# Designing an antibody Fv against ribosomal protein uL22

The target is large ribosomal subunit protein uL22 from an unclassified Candidatus Sumerlaeota: MVSRATARFQPVAPRKMRYVADLIRGMTVAEAQTALSLLHRPSAVPIIKRLLGSAAANSQRADSDDLVVGRIWVGGGPTLKRWRARALGRGVTIRKRSSHITIELTGPLGGSEEA

The starting binder is an antibody Fv: VH: DVQLQESGPSLVKPSQTLSLTCSVTGDSIRGQWWSWIRKFPGNRLEYMGYVFDSIFKIYNPSLKSRISITRDTSKNQYYLDLNSVTTEDTATYYCANLQNPYWGQGTLVTVSA VL: DIVLTQSPATLSVTPGNSVSLSCRASQSISYSLHWYQQKSHESPRLLIKAVSSLASGIPSRFSGSGSGTDFTLSINSVETEDFGMYFCQQHSNLIKTFGGGTKLEIK

Predicted structure:
């Protein structure tokens, strides 16, 4: 493992996030960024593009575009509820499923060097 | 274990469409990239293309106007169609997944009048 | 497209000797290169991924090196089961290509 990045509590259902994760698994960073640009998944793609960029930047390598998405996984997060008890006991419940997603980049040599 | 098996005609006439099937057992074809590769009589290998689903498909530019790769998840199969074949399309055709590569055993297709 | 040029086209060797096979890319592919072996009437077999990482079950007499545009597959003490075709394959972008191959044959 050369680097990793995690995005927690993302307001996207795990199934939607996993579709995109599966698509880019095993690609280089450059390949994955290209594929993500072609993909019409407006809730998950921006999150994963940013996370991939963060993982690449965390490597502190000039050749970070050649790193490989070695592991990528999505965990279910809590259902995000927003409700409040107001003065008259009123509340509004808003439910959205959330996700945690982690990207680990590996070096092209199969081993990893952490800076 | 995952197994891949190519099937289809061994002889195709010029100008016709070459159609092959890859049957996959031991894993679902969903959520993975699936490819077709061919080996010419001179031992040259060519990556023809690969697909993730009905939308995300990457084709070799040299074949772009002639190639179609499709899949049927209910049958756990994916397909190659190569239009307007010539004798230069005579090759052994392999199916393979992209990630771990599991390969089929290959099928020889001869294009001949 | 990225062109991979393999040399020599044919390499004759006596078992027990060591050899090196060359793969040159038309542009930098960094470490995005695999090596495959194909024996007669068999499917290709992955030998080495990412330039130098041995695939599962591959003997340690195989090794790989290089980066950028110039890559080498080395076989120390060639065995009779090693004869066949060797291909490099790049995956640095969405379009994947193979080299022309090197035939390793008994001298």
């Amino acid at each position: 493992m050369v680097s990793r990045a995690t995005a927690r509590f993302q307001p996207v259902a795990p199934r939607k996030m996993r579709y995109v994760a599966d698509l880019i698994r095993g690609m280089t960073v450059a390949e994955a960024q290209t594929a993500l640009s072609l993909l019409h998944r407006p809730s998950a793609v921006p999150i994963i593009k940013r996370l991939l960029g963060s993982a690449a930047a965390n490597s502190q390598r000039a050749d970070s575009d050649d790193l490989v998405v070695g592991r990528i996984w999505v965990g279910g997060g809590p259902t995000l509820k927003r409700w409040r008890a107001r003065a008259l006991g009123r509340g509004v419940t808003i439910r959205k499923r959330s996700s945690h997603i982690t990207i680990e980049l590996t070096g092209p040599l199969g081993g990893s060097e952490e800076a | 274990d995952v197994q891949l098996q190519e099937s289809g005609p061994s002889l195709v006439k010029p100008s016709q469409t070459l159609s092959l099937t890859c049957s996959v057992t031991g894993d679902s074809i969903r959520g993975q990239w699936w490819s077709w590769i061919r080996k010419f009589p001179g031992n040259r290998l060519e990556y023809m293309g690969y697909v993730f689903d009905s939308i995300f498909k990457i084709y070799n530019p040299s074949l772009k106007s002639r190639i179609s790769i499709t899949r049927d998840t209910s049958k756990n199969q994916y397909y190659l169609d190569l239009n307007s074949v010539t004798t230069e399309d005579t090759a052994t055709y392999y199916c393979a997944n992209l990630q771990n590569p599991y390969w089929g055993q290959g099928t020889l297709v001869t294009v001949s009048a | 497209d990225i062109v991979l040029t393999q040399s020599p086209a044919t390499l004759s060797v006596t078992p027990g000797n060591s050899v090196s096979l060359s793969c040159r890319a038309s542009q930098s592919i960094s470490y995005s290169l695999h090596w495959y072996q194909q024996k007669s009437h068999e499917s290709p077999r992955l030998l080495i991924k990412a330039v130098s990482s041995l695939a599962s079950g591959i003997p340690s007499r195989f090794s790989g090196s290089g980066s950028g545009t110039d890559f080498t597959l080395s076989i120390n003490s060639v065995e009779t089961e090693d004869f066949g075709m060797y291909f490099c394959q790049q995956h640095s972008n969405l379009i994947k290509t193979f080299g022309g191959g090197t035939k390793l044959e008994i001298k």

The site combines helical target residues, including Tyr19, Leu23, Glu31 and Thr34, with loops around Arg25–Thr28, Asp63–Asp66 and Pro108–Leu109. The heavy chain meets the Tyr19–Leu23 side, and the light chain reaches Glu31, Thr34, Asp66 and Leu109. Numbering is sequential along each chain.

All structures and binding outcomes here are computed predictions, not measurements. Each candidate is built from and compared with the reference, the best design so far.

## 1. Light-chain His91→Tyr

Should we expect this substitution to leave binding intact, or change it?

Result: Predicted binding is left intact. In CDR-L3, tyrosine only grazes target Thr28 and Glu31, as histidine does. The reference keeps His91.

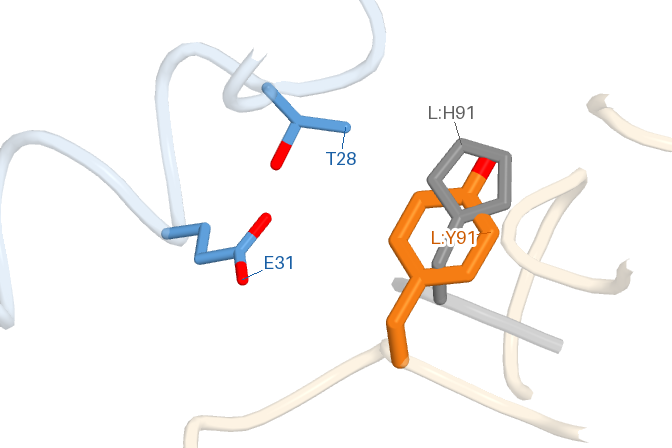
Light-chain His91→Tyr near target Thr28 and Glu31, with the old side chain gray, the new one orange and target residues blue. Here and below, any dashes link polar atoms that lie close in one sampled model; a bond that most other predictions lack is treated as absent in the text.

## 2. Heavy-chain Phe52→Tyr

Is binding diminished in this candidate?

Result: Yes, predicted binding is diminished. The CDR-H2 phenylalanine rests against target Tyr19, Asp22 and Leu23, while the tyrosine candidate cannot be placed reliably. The added hydroxyl may be hard to accommodate there. Phe52 stays.

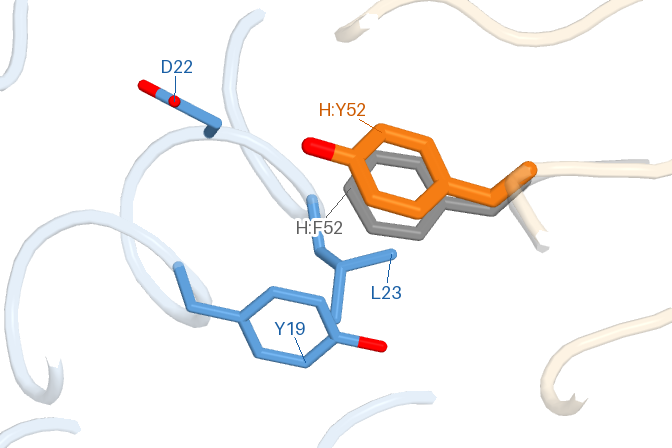
Heavy-chain Phe52→Tyr with target Tyr19, Asp22 and Leu23.

## 3. Heavy-chain Gln99→Arg

Does this change make a weaker binder?

Result: Not weaker; it is predicted to be stronger. The CDR-H3 glutamine only brushes target Arg25, whereas arginine lies against it and hydrogen-bonds to its backbone. These contacts apparently outweigh the cost of bringing two positive charges together. Arg99 joins the reference.

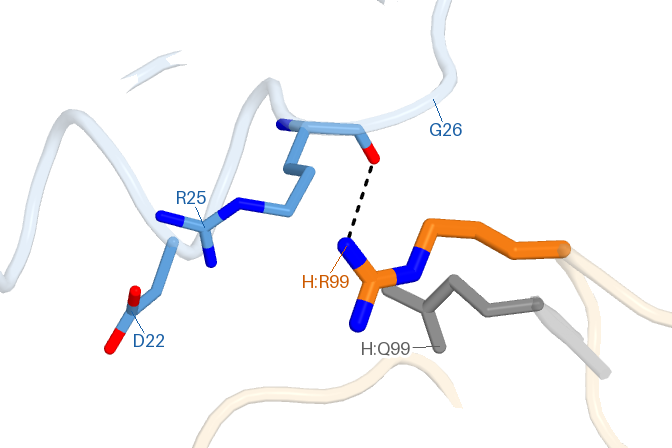
Heavy-chain Gln99→Arg with target Asp22, Arg25 and Gly26.

## 4. Light-chain Leu94→Ile

Is binding preserved with this substitution?

Result: No, predicted binding is reduced. Both side chains sit against target Thr34 and Ala35 from CDR-L3, so the contacts do not explain the loss. Isoleucine branches nearer the backbone and may fit the helix less comfortably. Leu94 stays.

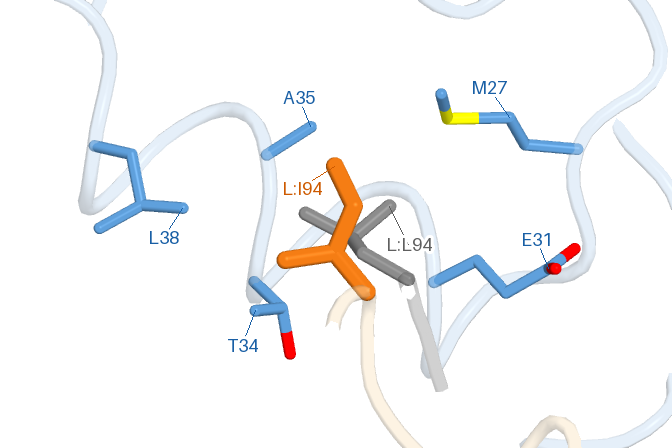
Light-chain Leu94→Ile with target Met27, Glu31, Thr34, Ala35 and Leu38.

## 5. Heavy-chain Arg99→Gln + light-chain Ser32→Asp + light-chain Asn93→Arg

Is this candidate an upgrade or a downgrade?

Result: A large predicted downgrade, with no dependable model of the complex. In the reference, heavy-chain Arg99 bonds to the backbone of target Arg25, light-chain Ser32 has no consistent contact, and light-chain Asn93 skims target Glu31. Giving up Arg99 plausibly contributes, but the blame cannot be divided among three simultaneous changes. None is kept.

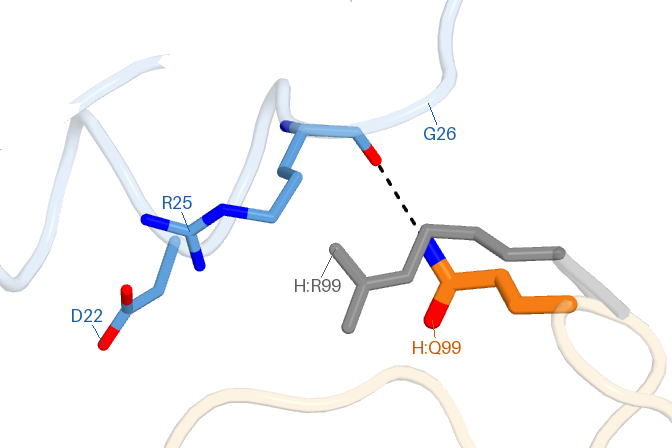
Heavy-chain Arg99→Gln with target Asp22, Arg25 and Gly26.

## 6. Heavy-chain Trp33→His

Should we expect binding to stay intact, or to change?

Result: It is predicted to change for the better. In CDR-H1, histidine retains tryptophan's hydrogen bond to the backbone of target Leu23 and its contacts with Leu23 and Met27. Light-chain Leu94 now reaches target Met27, although heavy-chain Phe56 loses target Leu38. The smaller ring may let the surfaces settle together better. His33 is carried forward.

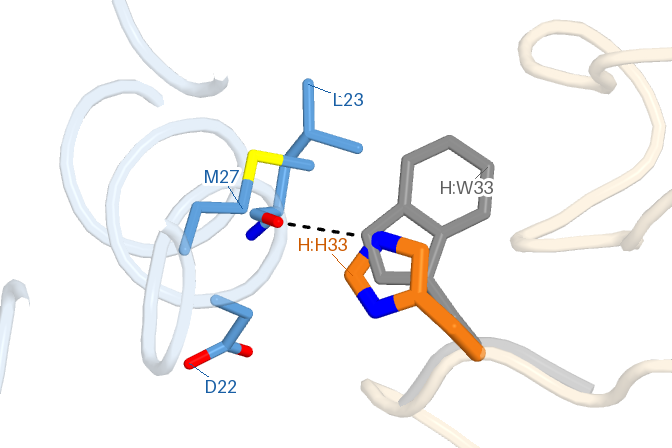
Heavy-chain Trp33→His with target Asp22, Leu23 and Met27.

## 7. Light-chain Ser32→Tyr

Does this substitution diminish binding?

Result: Yes, in the prediction it does. The CDR-L1 serine hardly meets target Thr28 and Asp66; tyrosine presses against both and hydrogen-bonds to the Asp66 backbone. However, light-chain Leu94 loses its contact with target Glu31, so the added bulk may disturb the fit nearby. Ser32 stays.

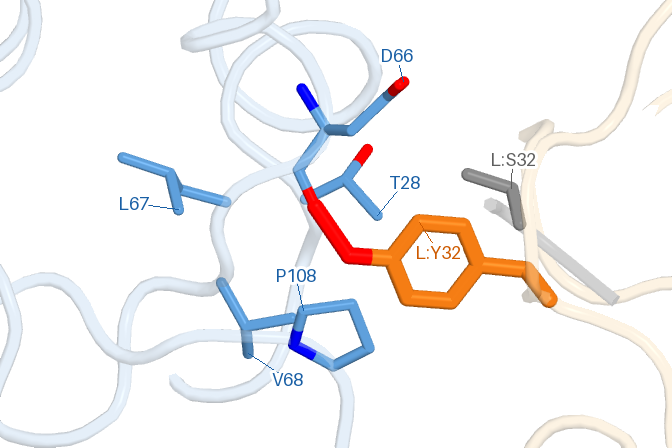
Light-chain Ser32→Tyr with target Thr28, Asp66, Leu67, Val68 and Pro108.

## 8. Light-chain Ser52→Asp

Might this change make a weaker binder?

Result: Not weaker, just about equivalent in the model. Serine grazes target Leu109 and aspartate grazes target Gly111. This CDR-L2 position seems too peripheral for the charge to matter. The reference is unchanged.

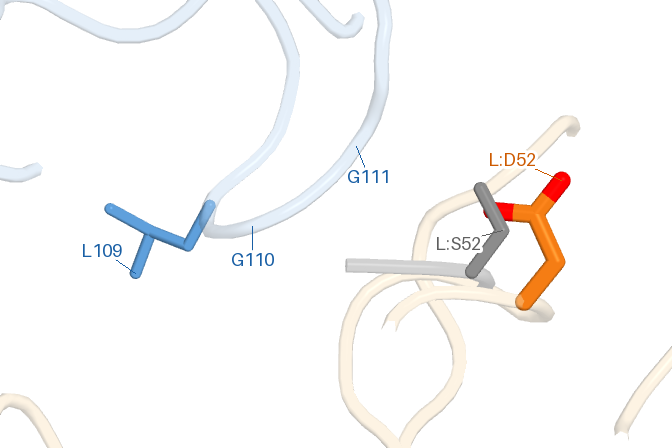
Light-chain Ser52→Asp with target Leu109, Gly110 and Gly111.

## 9. Heavy-chain Phe52→Ala

Does this candidate preserve binding?

Result: No, predicted binding is greatly reduced. The ring covers target Tyr19, Asp22 and Leu23, but alanine's methyl group scarcely reaches Leu23. Heavy-chain Arg99 picks up a hydrogen bond to the backbone of target Arg25, evidently too little to offset the lost packing. Phe52 stays.

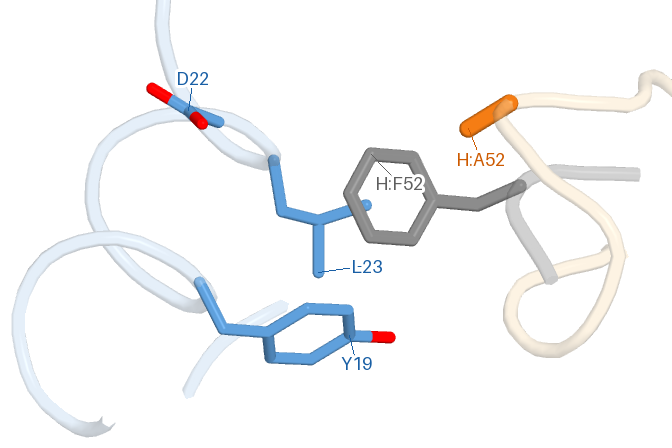
Heavy-chain Phe52→Ala with target Tyr19, Asp22 and Leu23.

## 10. Light-chain Asn93→Asp

For binding, is this an upgrade or a downgrade?

Result: Neither; the prediction is a sideways move. Both CDR-L3 side chains only skim target Glu31, probably too loosely for the like charges to cost much. Asn93 stays.

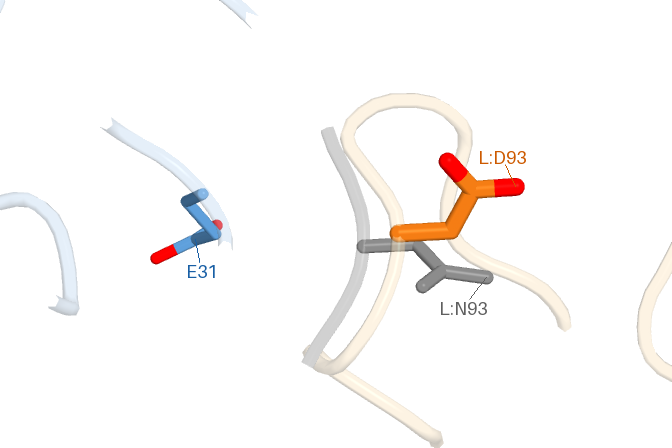
Light-chain Asn93→Asp with target Glu31.

## 11. Light-chain Ala50→Met

Should we expect this substitution to alter binding or leave it intact?

Result: Modelled binding stays about the same. In CDR-L2, alanine lightly touches target Pro108 and Leu109, while methionine lies against target Val68 and Pro108. The extra hydrophobic contact brings no clear gain, and Ala50 stays.

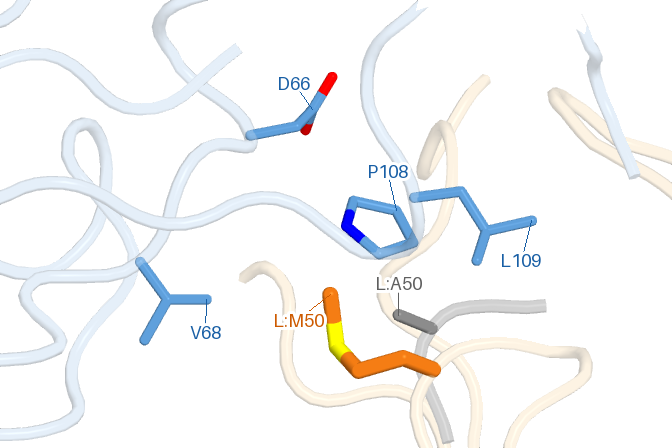
Light-chain Ala50→Met with target Asp66, Val68, Pro108 and Leu109.

## 12. Light-chain Ser53→Met

Is binding diminished here?

Result: No, it is predicted to be essentially undiminished. This CDR-L2 serine hydrogen-bonds to the backbone of target Leu109, and methionine substitutes nonpolar contact with the same residue. The two seem to be worth about the same. Ser53 stays.

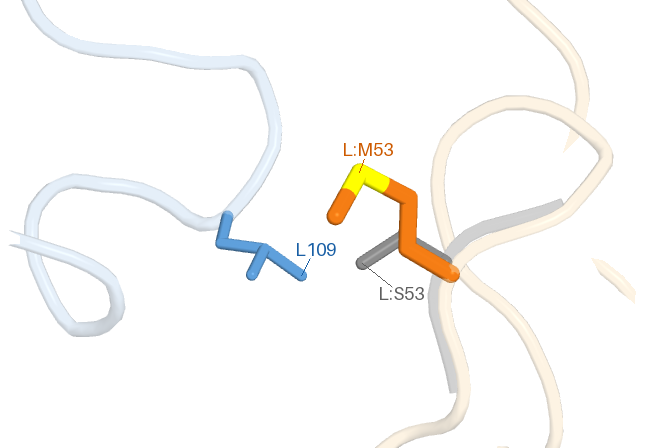
Light-chain Ser53→Met with target Leu109, the old binder laid onto the new pose.

## 13. Light-chain His91→Tyr

Does this change make the present reference a weaker binder?

Result: No, it is predicted to make it stronger. Histidine only brushes target Thr28 and Glu31, but tyrosine now rests against Thr28, while heavy-chain Phe56 loses target Leu39. The same substitution is neutral in candidate 1, which lacks heavy-chain Arg99 and His33; these may reposition the binder so the ring can make contact. Tyr91 joins the reference.

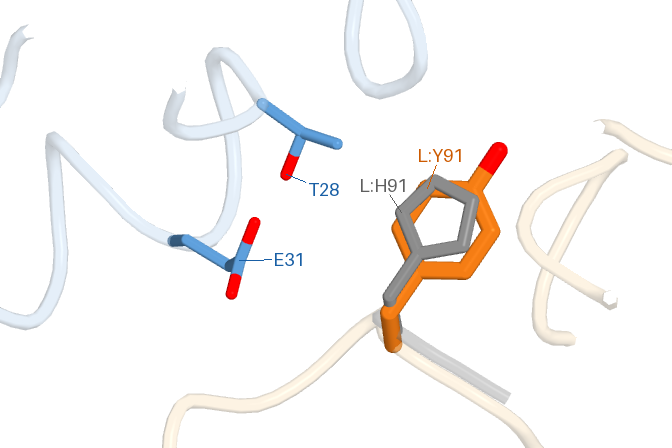
Light-chain His91→Tyr with target Thr28 and Glu31.

## 14. Light-chain Ile29→Val + Tyr31→Arg + Ser92→Tyr

Is binding preserved with these substitutions together?

Result: Preserved and improved, according to the prediction. In CDR-L1, neither residue at 29 makes consistent target contact, and Arg31 lies against target Asp66 as tyrosine does, adding a complementary charge. In CDR-L3, Ser92 merely skims target Thr28, Ala30 and Glu31, whereas Tyr92 contacts Ala30 and Asp65 and hydrogen-bonds to Asp65. Heavy-chain Phe56 also regains target Leu39. No substitution is tested alone, so the credit is shared, and all three are carried forward.

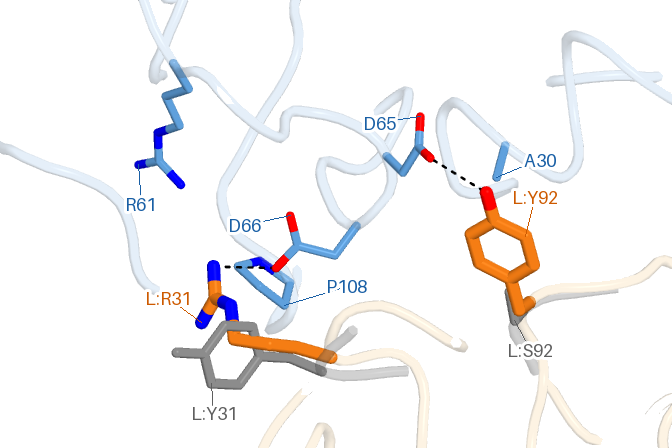
Light-chain Ser92→Tyr and Tyr31→Arg with target Ala30, Arg61, Asp65, Asp66 and Pro108.

## 15. Light-chain Leu94→Arg

Is this substitution an upgrade or a downgrade?

Result: A large downgrade in predicted binding. Leucine nestles among target Met27, Glu31, Thr34 and Ala35; with arginine, the binder's placement becomes uncertain. Despite the nearby glutamate, a long charged side chain seems unsuited to this spot. Together with the isoleucine result, this suggests that both leucine's shape and its nonpolar character matter. Leu94 stays.

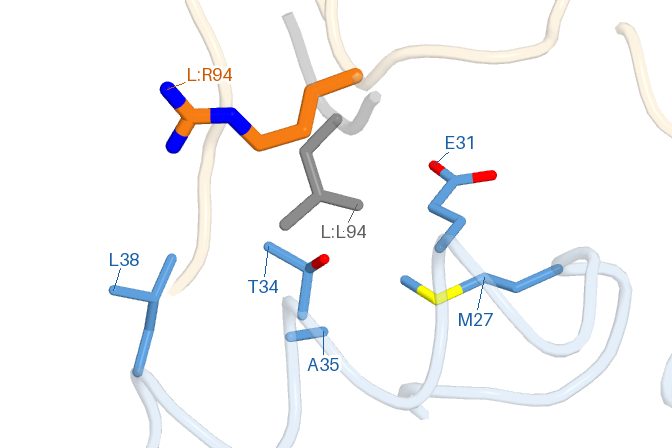
Light-chain Leu94→Arg with target Met27, Glu31, Thr34, Ala35 and Leu38.

## 16. Heavy-chain Phe52→Ile

Should we expect binding to remain intact, or to change?

Result: It is predicted to change for the worse. Isoleucine keeps target Leu23 but gives up Tyr19 and Asp22, and heavy-chain His33 loses both its hydrogen bond and its packing with Leu23. Heavy-chain Ile55 moves against target Tyr19, and heavy-chain Arg99 trades its backbone bond from target Arg25 to Gly26 and forms a salt bridge with Glu31. The flat ring may be what holds this region in place. Phe52 stays.

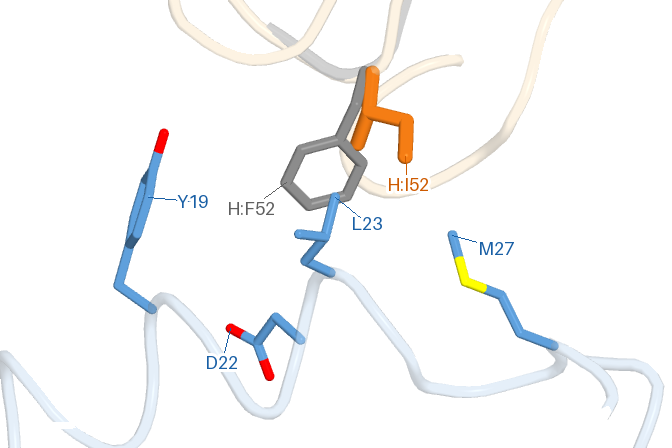
Heavy-chain Phe52→Ile with target Tyr19, Asp22, Leu23 and Met27.

## The best design

Candidate 14 is the best overall, with a confidently modelled interface and far better predicted binding than the start. It carries heavy-chain Trp33→His + Gln99→Arg and light-chain Ile29→Val + Tyr31→Arg + His91→Tyr + Ser92→Tyr.

Its sequence is: VH: DVQLQESGPSLVKPSQTLSLTCSVTGDSIRGQHWSWIRKFPGNRLEYMGYVFDSIFKIYNPSLKSRISITRDTSKNQYYLDLNSVTTEDTATYYCANLRNPYWGQGTLVTVSA VL: DIVLTQSPATLSVTPGNSVSLSCRASQSVSRSLHWYQQKSHESPRLLIKAVSSLASGIPSRFSGSGSGTDFTLSINSVETEDFGMYFCQQYYNLIKTFGGGTKLEIK

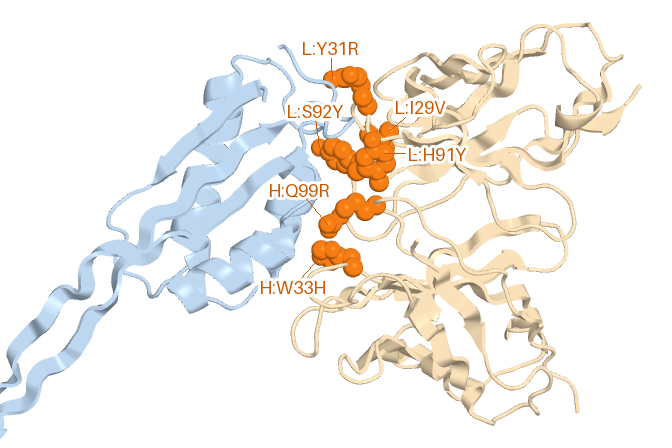
The whole final complex, with the target pale blue, the binder pale orange and side chains that differ from the start as orange spheres.

## What this target wants

The predictions favor two nonpolar anchors: heavy-chain Phe52 over target Tyr19, Asp22 and Leu23, and light-chain Leu94 among target Met27, Glu31, Thr34 and Ala35. Every replacement tried at either position lowers predicted binding.

Around them, the models favor side chains that hydrogen-bond to the target backbone: a compact histidine at heavy-chain 33 for Leu23 and a long arginine at heavy-chain 99 for Arg25. With those present, light-chain Tyr91 is favored against target Thr28. Light-chain Tyr92 and Arg31 meet the target's acidic Asp65–Asp66 loop, though they are supported only as a group with Val29.

Other modelled contacts persist but are untested by substitution. Heavy-chain Asp53 hydrogen-bonds to target Tyr19, heavy-chain Phe56 lies against target Leu23, and light-chain Lys96 forms a salt bridge with target Glu31.

The substitutions tried at light-chain 50, 52, 53 and 93 make little predicted difference on their own. The predictions argue against tyrosine's bulk at light-chain 32, even with its added contacts, against shrinking heavy-chain Phe52 or giving it a hydroxyl, and against a positive charge or earlier branching at light-chain 94.